# Residue swaps in a minibinder against a HEPN-like nuclease

The target was a MAE_28990/MAE_18760 family HEPN-like nuclease from Actinomycetes.

Target sequence: MKIRTQEELYDRIYDDLVWRRRELVLFNSQLDRVNSEFSRALLRGSVALLYAHWEGFIKNACHYYLCYLSTCDISFSQLIPELAALALRGKISEAIFAKKIAMRAELVRHIRDRAQERARIPNSRDTVITESNLSYAVLTEILTSVGCDAERYADYADLIDDQLVNSRNKIAHGEYANIARTEWKELSSQVLWMMDDIATQLVNGAVERSYLTSSGLNG

Starting binder: MLEEYIEKAQRFLARQLRRFLRDVKNREDFNEFERELREDFWEFVEDFLEELDDEDFDRIDDIFYYMYREARRFFFRLFLKRRRLR

Here is the predicted structure of the unmutated complex.
Amino acid sequence: MKIRTQEELYDRIYDDLVWRRRELVLFNSQLDRVNSEFSRALLRGSVALLYAHWEGFIKNACHYYLCYLSTCDISFSQLIPELAALALRGKISEAIFAKKIAMRAELVRHIRDRAQERARIPNSRDTVITESNLSYAVLTEILTSVGCDAERYADYADLIDDQLVNSRNKIAHGEYANIARTEWKELSSQVLWMMDDIATQLVNGAVERSYLTSSGLNG
Amino acid sequence: MLEEYIEKAQRFLARQLRRFLRDVKNREDFNEFERELREDFWEFVEDFLEELDDEDFDRIDDIFYYMYREARRFFFRLFLKRRRLR
Repeated sequence: MKIRTQEELYDRIYDDLVWRRRELVLFNSQLDRVNSEFSRALLRGSVALLYAHWEGFIKNACHYYLCYLSTCDISFSQLIPELAALALRGKISEAIFAKKIAMRAELVRHIRDRAQERARIPNSRDTVITESNLSYAVLTEILTSVGCDAERYADYADLIDDQLVNSRNKIAHGEYANIARTEWKELSSQVLWMMDDIATQLVNGAVERSYLTSSGLNG
Repeated sequence: MLEEYIEKAQRFLARQLRRFLRDVKNREDFNEFERELREDFWEFVEDFLEELDDEDFDRIDDIFYYMYREARRFFFRLFLKRRRLR
């Protein structure tokens, strides 16, 4: 997939977010209309749904951002190191796995000699690895790799790991997970806020060109 | 009833355009404008939907979803256009 304009990137990220928000709002509205036994059943299902939107949005939004960057003509020396490393991931993997010094020397030569060449930023769906377990640690790795600031969500680490991810895991293994209606409403609101804030960071990255180093911005 | 809420939505959007033109100078201003647009729009929708019965809910919700999506697209494109002219 190629995303060629900032307008197209914005549309893809926010169209993905908006239908997810609409679905969660509909779940929230139904919780006020049903009896307590039925609401408890809905609440367990809603945690799994919320997690699915959390993982699905982060994966898609970061993927769209990489699709956009892959159409930009950017050299390795212009890119921030995190994105340059992403573009070199194949060479890095070969160097780590190789038993011969020649393969490792090739990576060093590439870095030294080819900095002015266009970086091929990966845009496959497989580039963003959630591990089907999108904890705060996994989120941090993903956001850092695309040049975003994960520290903005550090205070949410326990919410992500305990209330969202662990609860989903319990439900998936057939274990009883109990969440109160008020806890669900707070959890969904905070997860949606993080998703929206991440969308903002990605679009800002495109508009302000935060994927470039200081020398890249001046060039 | 539906016509009345369409008129309210039109007045809401006109207010947002005036706010945009007055307040938005840079990307940080736009981020704040967009957050406020989202909050104010969903508050407007919640007030409206409290007055509807269940049969009208889904149809009206679809209309407001479309309006919100188009408003966001419009303001982002306007922001980029103004930024490029600077």

All structures and binding effects here were predicted, not measured, and may be mistaken.

## Step 1: Arg59 to Lys, Tyr65 to Val, Arg83 to Tyr

With lysine in place of Arg59, valine in place of Tyr65 and tyrosine in place of Arg83, the binder ranked far lower. No reliable complex emerged. Tyr65 had covered target Val18 and Arg22, which a short valine might not reach, but that swap was not isolated.

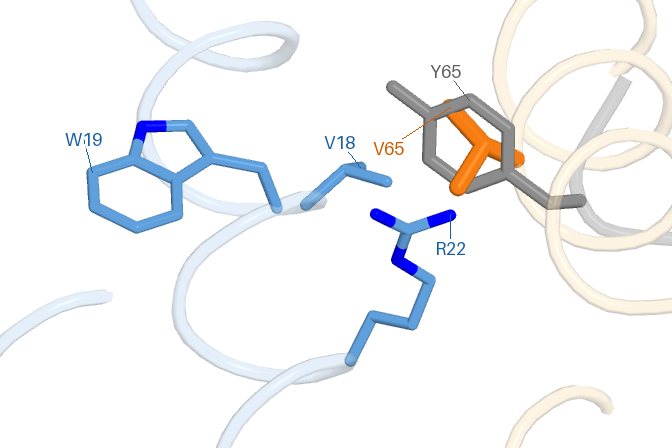
Valine (orange) in place of binder Tyr65 (gray), with target Val18, Trp19 and Arg22 (blue). Each close-up shows one of several predicted models, with close polar atoms joined by dashes; the text counts only contacts that most of the models share.

## Step 2: Arg83 to Tyr

Tyrosine in place of Arg83, alone, gave a predicted loss. The ring kept the contact with target Val207, but the salt bridge to target Glu208 disappeared, the likely cost of removing a positive charge.

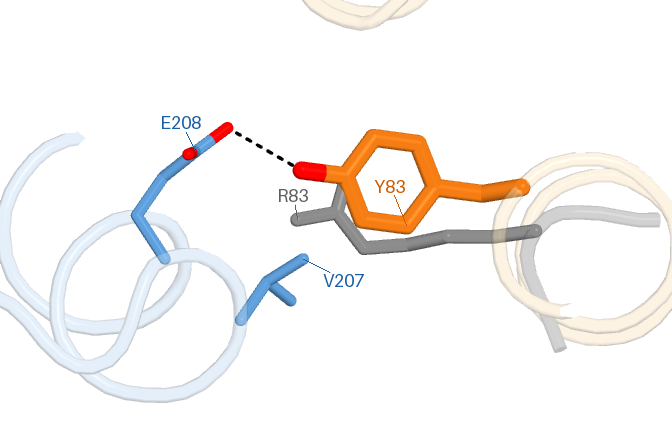
Tyrosine in place of binder Arg83, with target Val207 and Glu208.

## Step 3: Leu80 to Met

Methionine in place of Leu80 sent computed binding down. Leucine had rested against target Glu7 and Val207, whereas methionine only grazed target Gln6 and Val207. The branched, less flexible leucine probably fitted better.

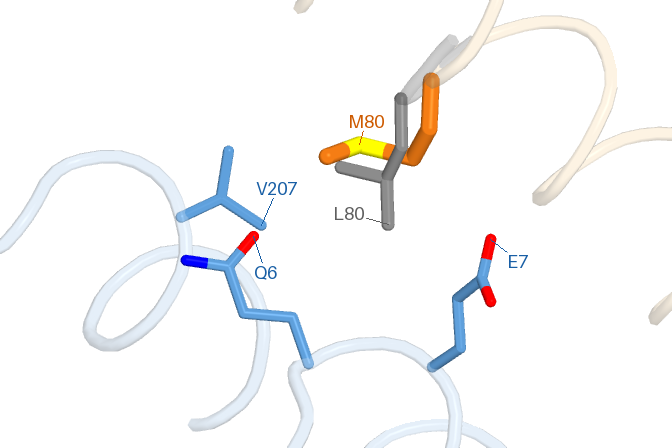
Methionine in place of binder Leu80, with target Gln6, Glu7 and Val207.

## Step 4: Arg72 and Leu80 to Tyr

Tyrosine in place of both Arg72 and Leu80 was strongly disfavored by the calculation. The binder could not be placed with confidence. Rigid rings may have fitted poorly where Arg72 had met target Tyr14 and Leu80 had met target Glu7 and Val207.

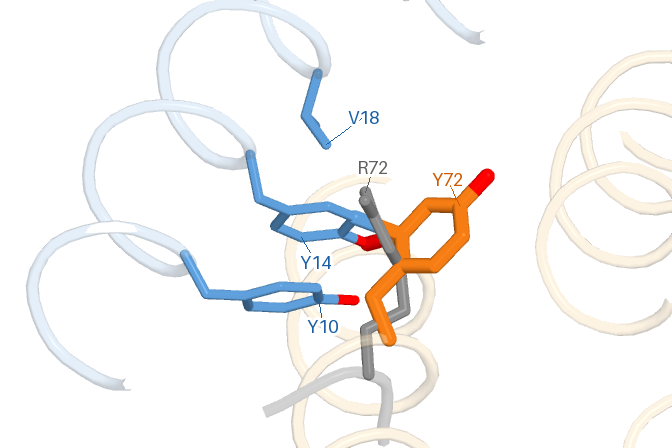
Tyrosine in place of binder Arg72, with target Tyr10, Tyr14 and Val18.

## Step 5: Trp42 to Phe, Arg83 to Tyr

Phenylalanine in place of Trp42, with tyrosine in place of Arg83, ranked higher, and this design replaced the starting binder as the parent sequence. On the binder's second helix, Trp42 had leaned on target Arg21, while the smaller Phe42 reached target Val25 as well. Tyr83 stayed against target Val207 and hydrogen-bonded to Glu208.

Since Tyr83 alone had been a predicted loss, Phe42 appeared to make the difference, perhaps by seating its nonpolar ring against the valine.

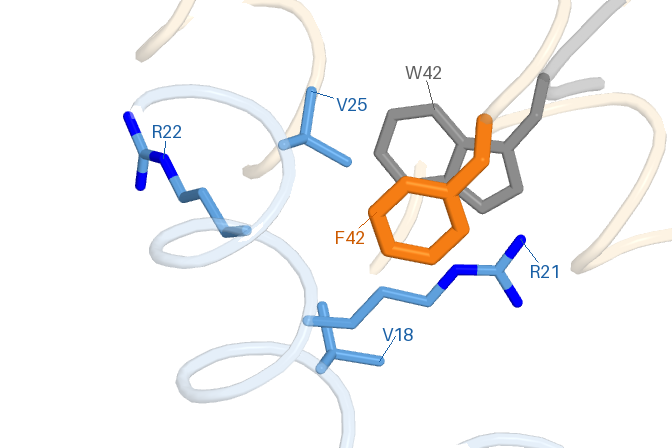
Phenylalanine in place of binder Trp42, with target Val18, Arg21, Arg22 and Val25.

## Step 6: Arg27 to Asn, Phe57 to Val, Phe76 to Tyr

Asparagine in place of Arg27, valine in place of Phe57 and tyrosine in place of Phe76 produced a large predicted loss. Asn27 offered hydrogen bonds to target Asn204 and Glu208 instead of packing and a salt bridge. Val57 fell short of target Leu26, and Tyr76 lost target Val203 and Val207. Reduced nonpolar contact was a plausible shared cause.

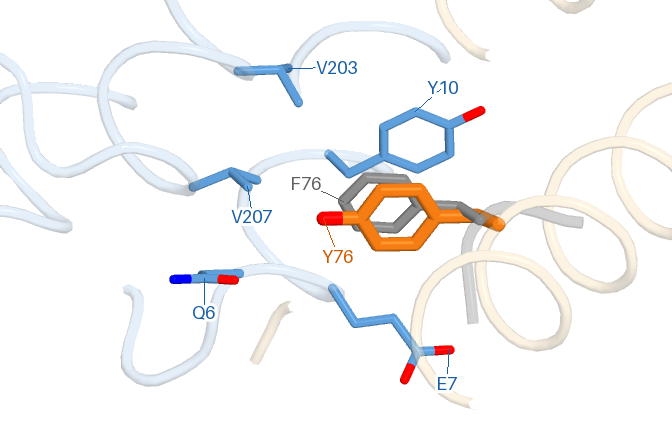
Tyrosine in place of binder Phe76, with target Gln6, Glu7, Tyr10, Val203 and Val207.

## Step 7: Asp61 to Thr, Arg72 to Tyr

With threonine in place of Asp61 and tyrosine in place of Arg72, computed binding went down. Tyr72 kept target Tyr10 and Tyr14 and added Val18, but met target Asp15 through hydrogen bonds instead of a salt bridge. Thr61 merely brushed target Arg22, the aspartate's former partner. The lost charge pairs may have outweighed the new packing.

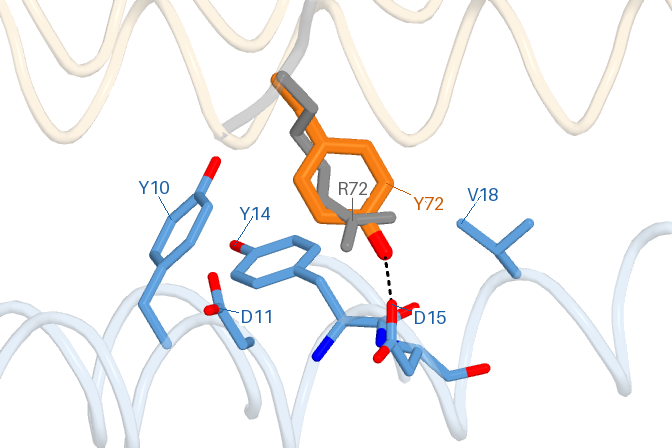
Tyrosine in place of binder Arg72, with target Tyr10, Asp11, Tyr14, Asp15 and Val18.

## Step 8: Ile60 to Ala

Alanine in place of Ile60 ranked lower. Neither residue consistently touched the target, so direct contacts did not explain this. Isoleucine may have braced the binder's own helices, since a salt bridge elsewhere, from binder Glu39 to target Arg21, also vanished.

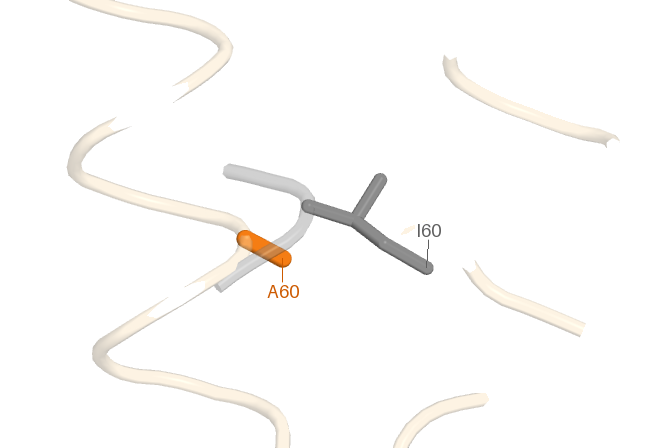
Alanine in place of binder Ile60, with no target residue near enough to draw.

## Step 9: Phe76 and Leu80 to Met

Methionine in place of both Phe76 and Leu80 was disfavored by the calculation. Met76 held target Glu7 and Tyr10 but gave up Val203 and Val207, while Met80 left target Glu7 and only skimmed Gln6. A slender chain apparently could not span the patch that the phenyl ring had covered.

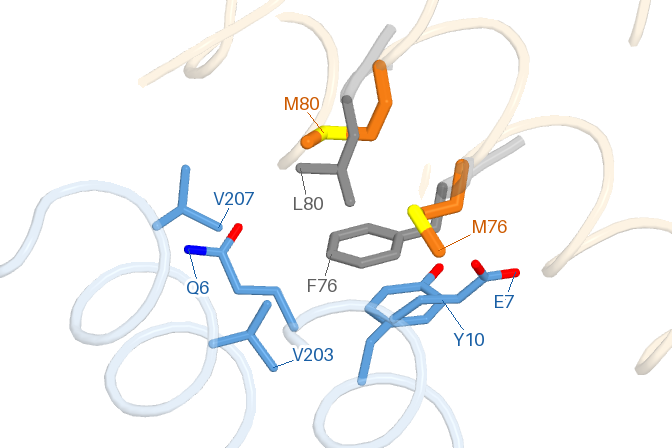
Methionines in place of binder Phe76 and Leu80, with target Gln6, Glu7, Tyr10, Val203 and Val207.

## Step 10: Arg27 to Ser, Arg72 to Lys, Phe76 to Leu

Serine in place of Arg27, lysine in place of Arg72 and leucine in place of Phe76 brought a predicted loss. The arginines' salt bridges to target Glu208 and Asp15 were gone, and Leu76 retained only target Tyr10 and Val203. The whole binder also shifted, further blurring each swap's role.

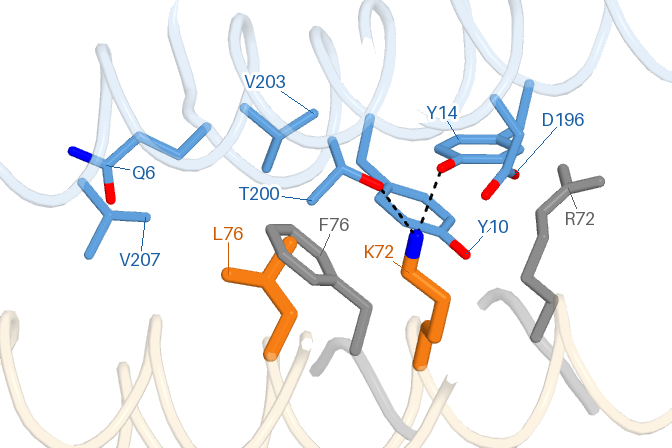
Leucine and lysine in place of binder Phe76 and Arg72, with target residues including Tyr10, Tyr14, Thr200 and Val203.

## Step 11: Glu46 to Gly, Leu80 to Ala

Glycine in place of Glu46 and alanine in place of Leu80 drove computed binding sharply down. The model found no dependable arrangement. Glu46 had hardly touched target Val25, but glycine could have loosened its helix, while alanine was probably too short to keep leucine's contact with target Glu7.

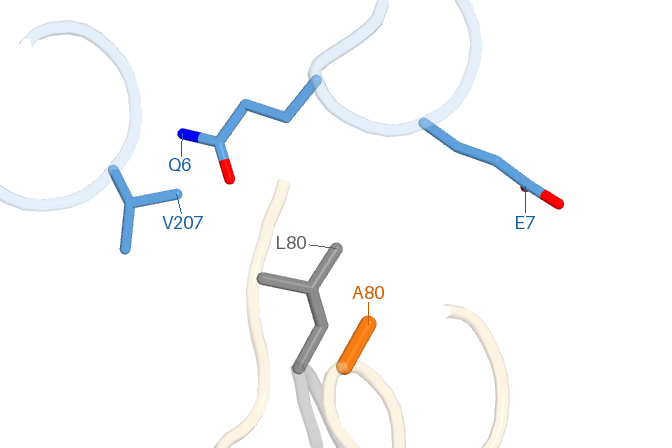
Alanine in place of binder Leu80, with target Gln6, Glu7 and Val207.

## Step 12: Arg38 to Ser

Serine in place of Arg38 was favored by the calculation and joined the parent sequence. Arginine had lain against target Tyr14 and Leu17 and paired with Asp196, but it also sat close to the positive charge of target Arg21. Serine hydrogen-bonded to that same Arg21. Trading repulsion for a hydrogen bond seemed to be worth more than the contacts surrendered.

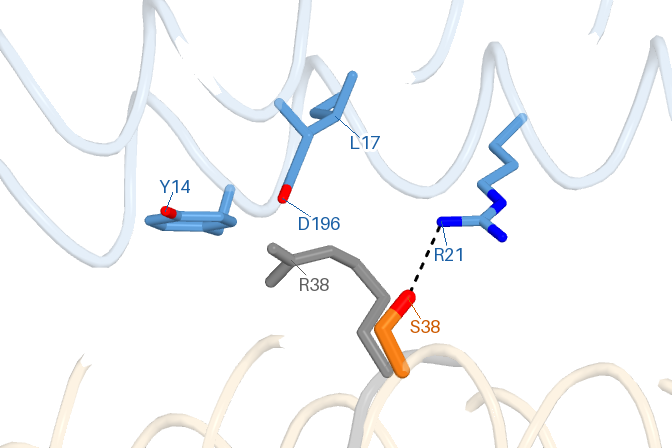
Serine in place of binder Arg38, with target Tyr14, Leu17, Arg21 and Asp196.

## Step 13: Arg72 to Gln, Leu80 to Met

Glutamine in place of Arg72, with methionine in place of Leu80, ranked far lower. Gln72 still touched target Tyr10 but lost the hydrogen bond to it and the contact with target Tyr14. Met80 kept target Val207 but, as in earlier steps, let go of Glu7.

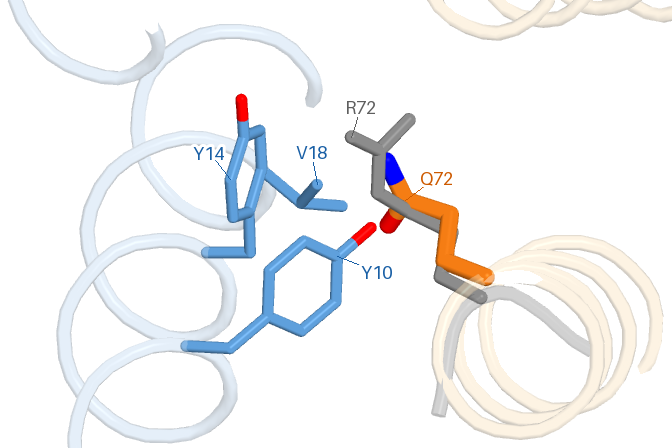
Glutamine in place of binder Arg72, with target Tyr10, Tyr14 and Val18.

## Step 14: Tyr65 to Thr, Arg69 to Ala, Leu80 to Phe

Threonine in place of Tyr65, alanine in place of Arg69 and phenylalanine in place of Leu80 led to a large predicted loss. No trustworthy complex was available to inspect. The first two swaps shortened side chains that had covered target Val18, Arg22 and Asp15, possibly stripping the middle of the interface.

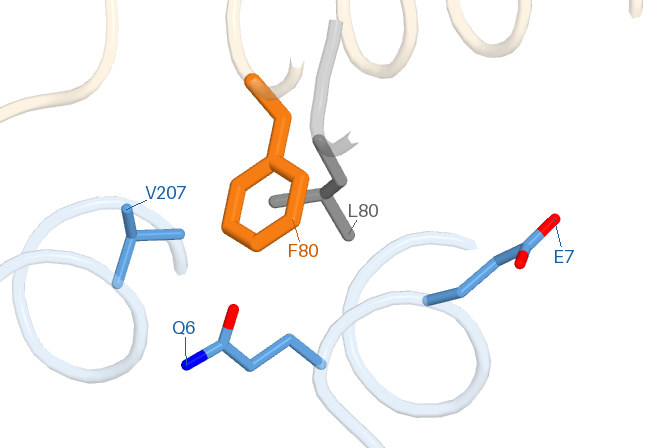
Phenylalanine in place of binder Leu80, with target Gln6, Glu7 and Val207.

## Step 15: Arg27 to Leu, Phe48 to Ala, Leu49 to Ile

With leucine in place of Arg27, alanine in place of Phe48 and isoleucine in place of Leu49, computed binding went up, and all three entered the parent sequence. Leu27 gave up the salt bridge to target Glu208 but stayed against it and Asn204, adding target Val207, a natural partner for a nonpolar side chain.

Ile49 rested on target Ser29, whereas the backbone of Leu49 had hydrogen-bonded to target Arg33. Binder position 48 had no lasting target contact in either form. No single swap could be credited.

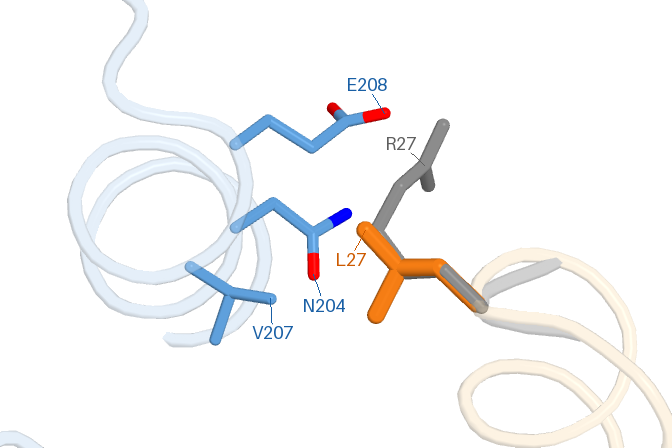
Leucine in place of binder Arg27, with target Asn204, Val207 and Glu208.

## Step 16: Arg72 to Gln

Glutamine in place of Arg72, alone, left computed binding about level and was not kept. Gln72 again lost target Tyr14 and the hydrogen bond to Tyr10, but binder Arg69 picked up target Tyr14 and a salt bridge to Asp15, perhaps compensating. This suggested that Met80, or the combination, drove the drop in step 13, although the parent sequence had since changed.

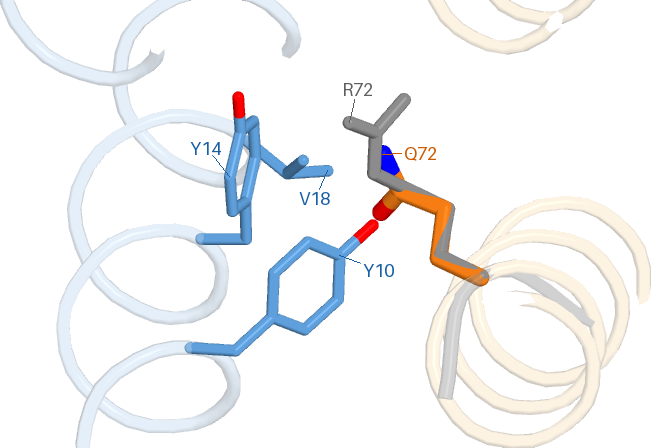
Glutamine in place of binder Arg72, beside target Tyr10, Tyr14 and Val18.

## The resulting design and what the target favored

The best design came from step 15 and ranked far higher than the start, with a confidently predicted interface. It carried Leu27, Ser38, Phe42, Ala48, Ile49 and Tyr83.

Final binder: MLEEYIEKAQRFLARQLRRFLRDVKNLEDFNEFERELSEDFFEFVEDAIEELDDEDFDRIDDIFYYMYREARRFFFRLFLKRYRLR

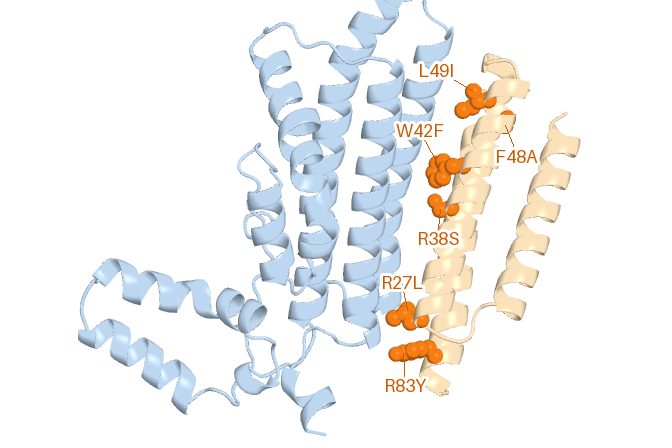
The final complex, with the target pale blue, the binder pale orange and the changed side chains as orange spheres.

The predictions favored nonpolar cover for the target's valines: binder Phe76 across Val203 and Val207, binder Leu80 and Leu27 on Val207, binder Phe42 on Val25, and binder Tyr65 and Tyr68 on Val18. Every design that replaced Tyr65, Phe76 or Leu80 ranked lower, though only Leu80 was changed alone.

Around that packing, the favored designs matched charges. Binder Arg73, Arg77 and Arg84 faced the target's acidic Glu7, Asp11 and Asp15, while binder Asp54, Asp61 and Asp62 met target Arg33 and Arg22. Binder position 72 tolerated glutamine in the final design, and position 38 did better with a small hydrogen-bonding side chain. The calculations argued against a positive charge there beside target Arg21, and against trimming binder Ile60, even though it made no direct contact.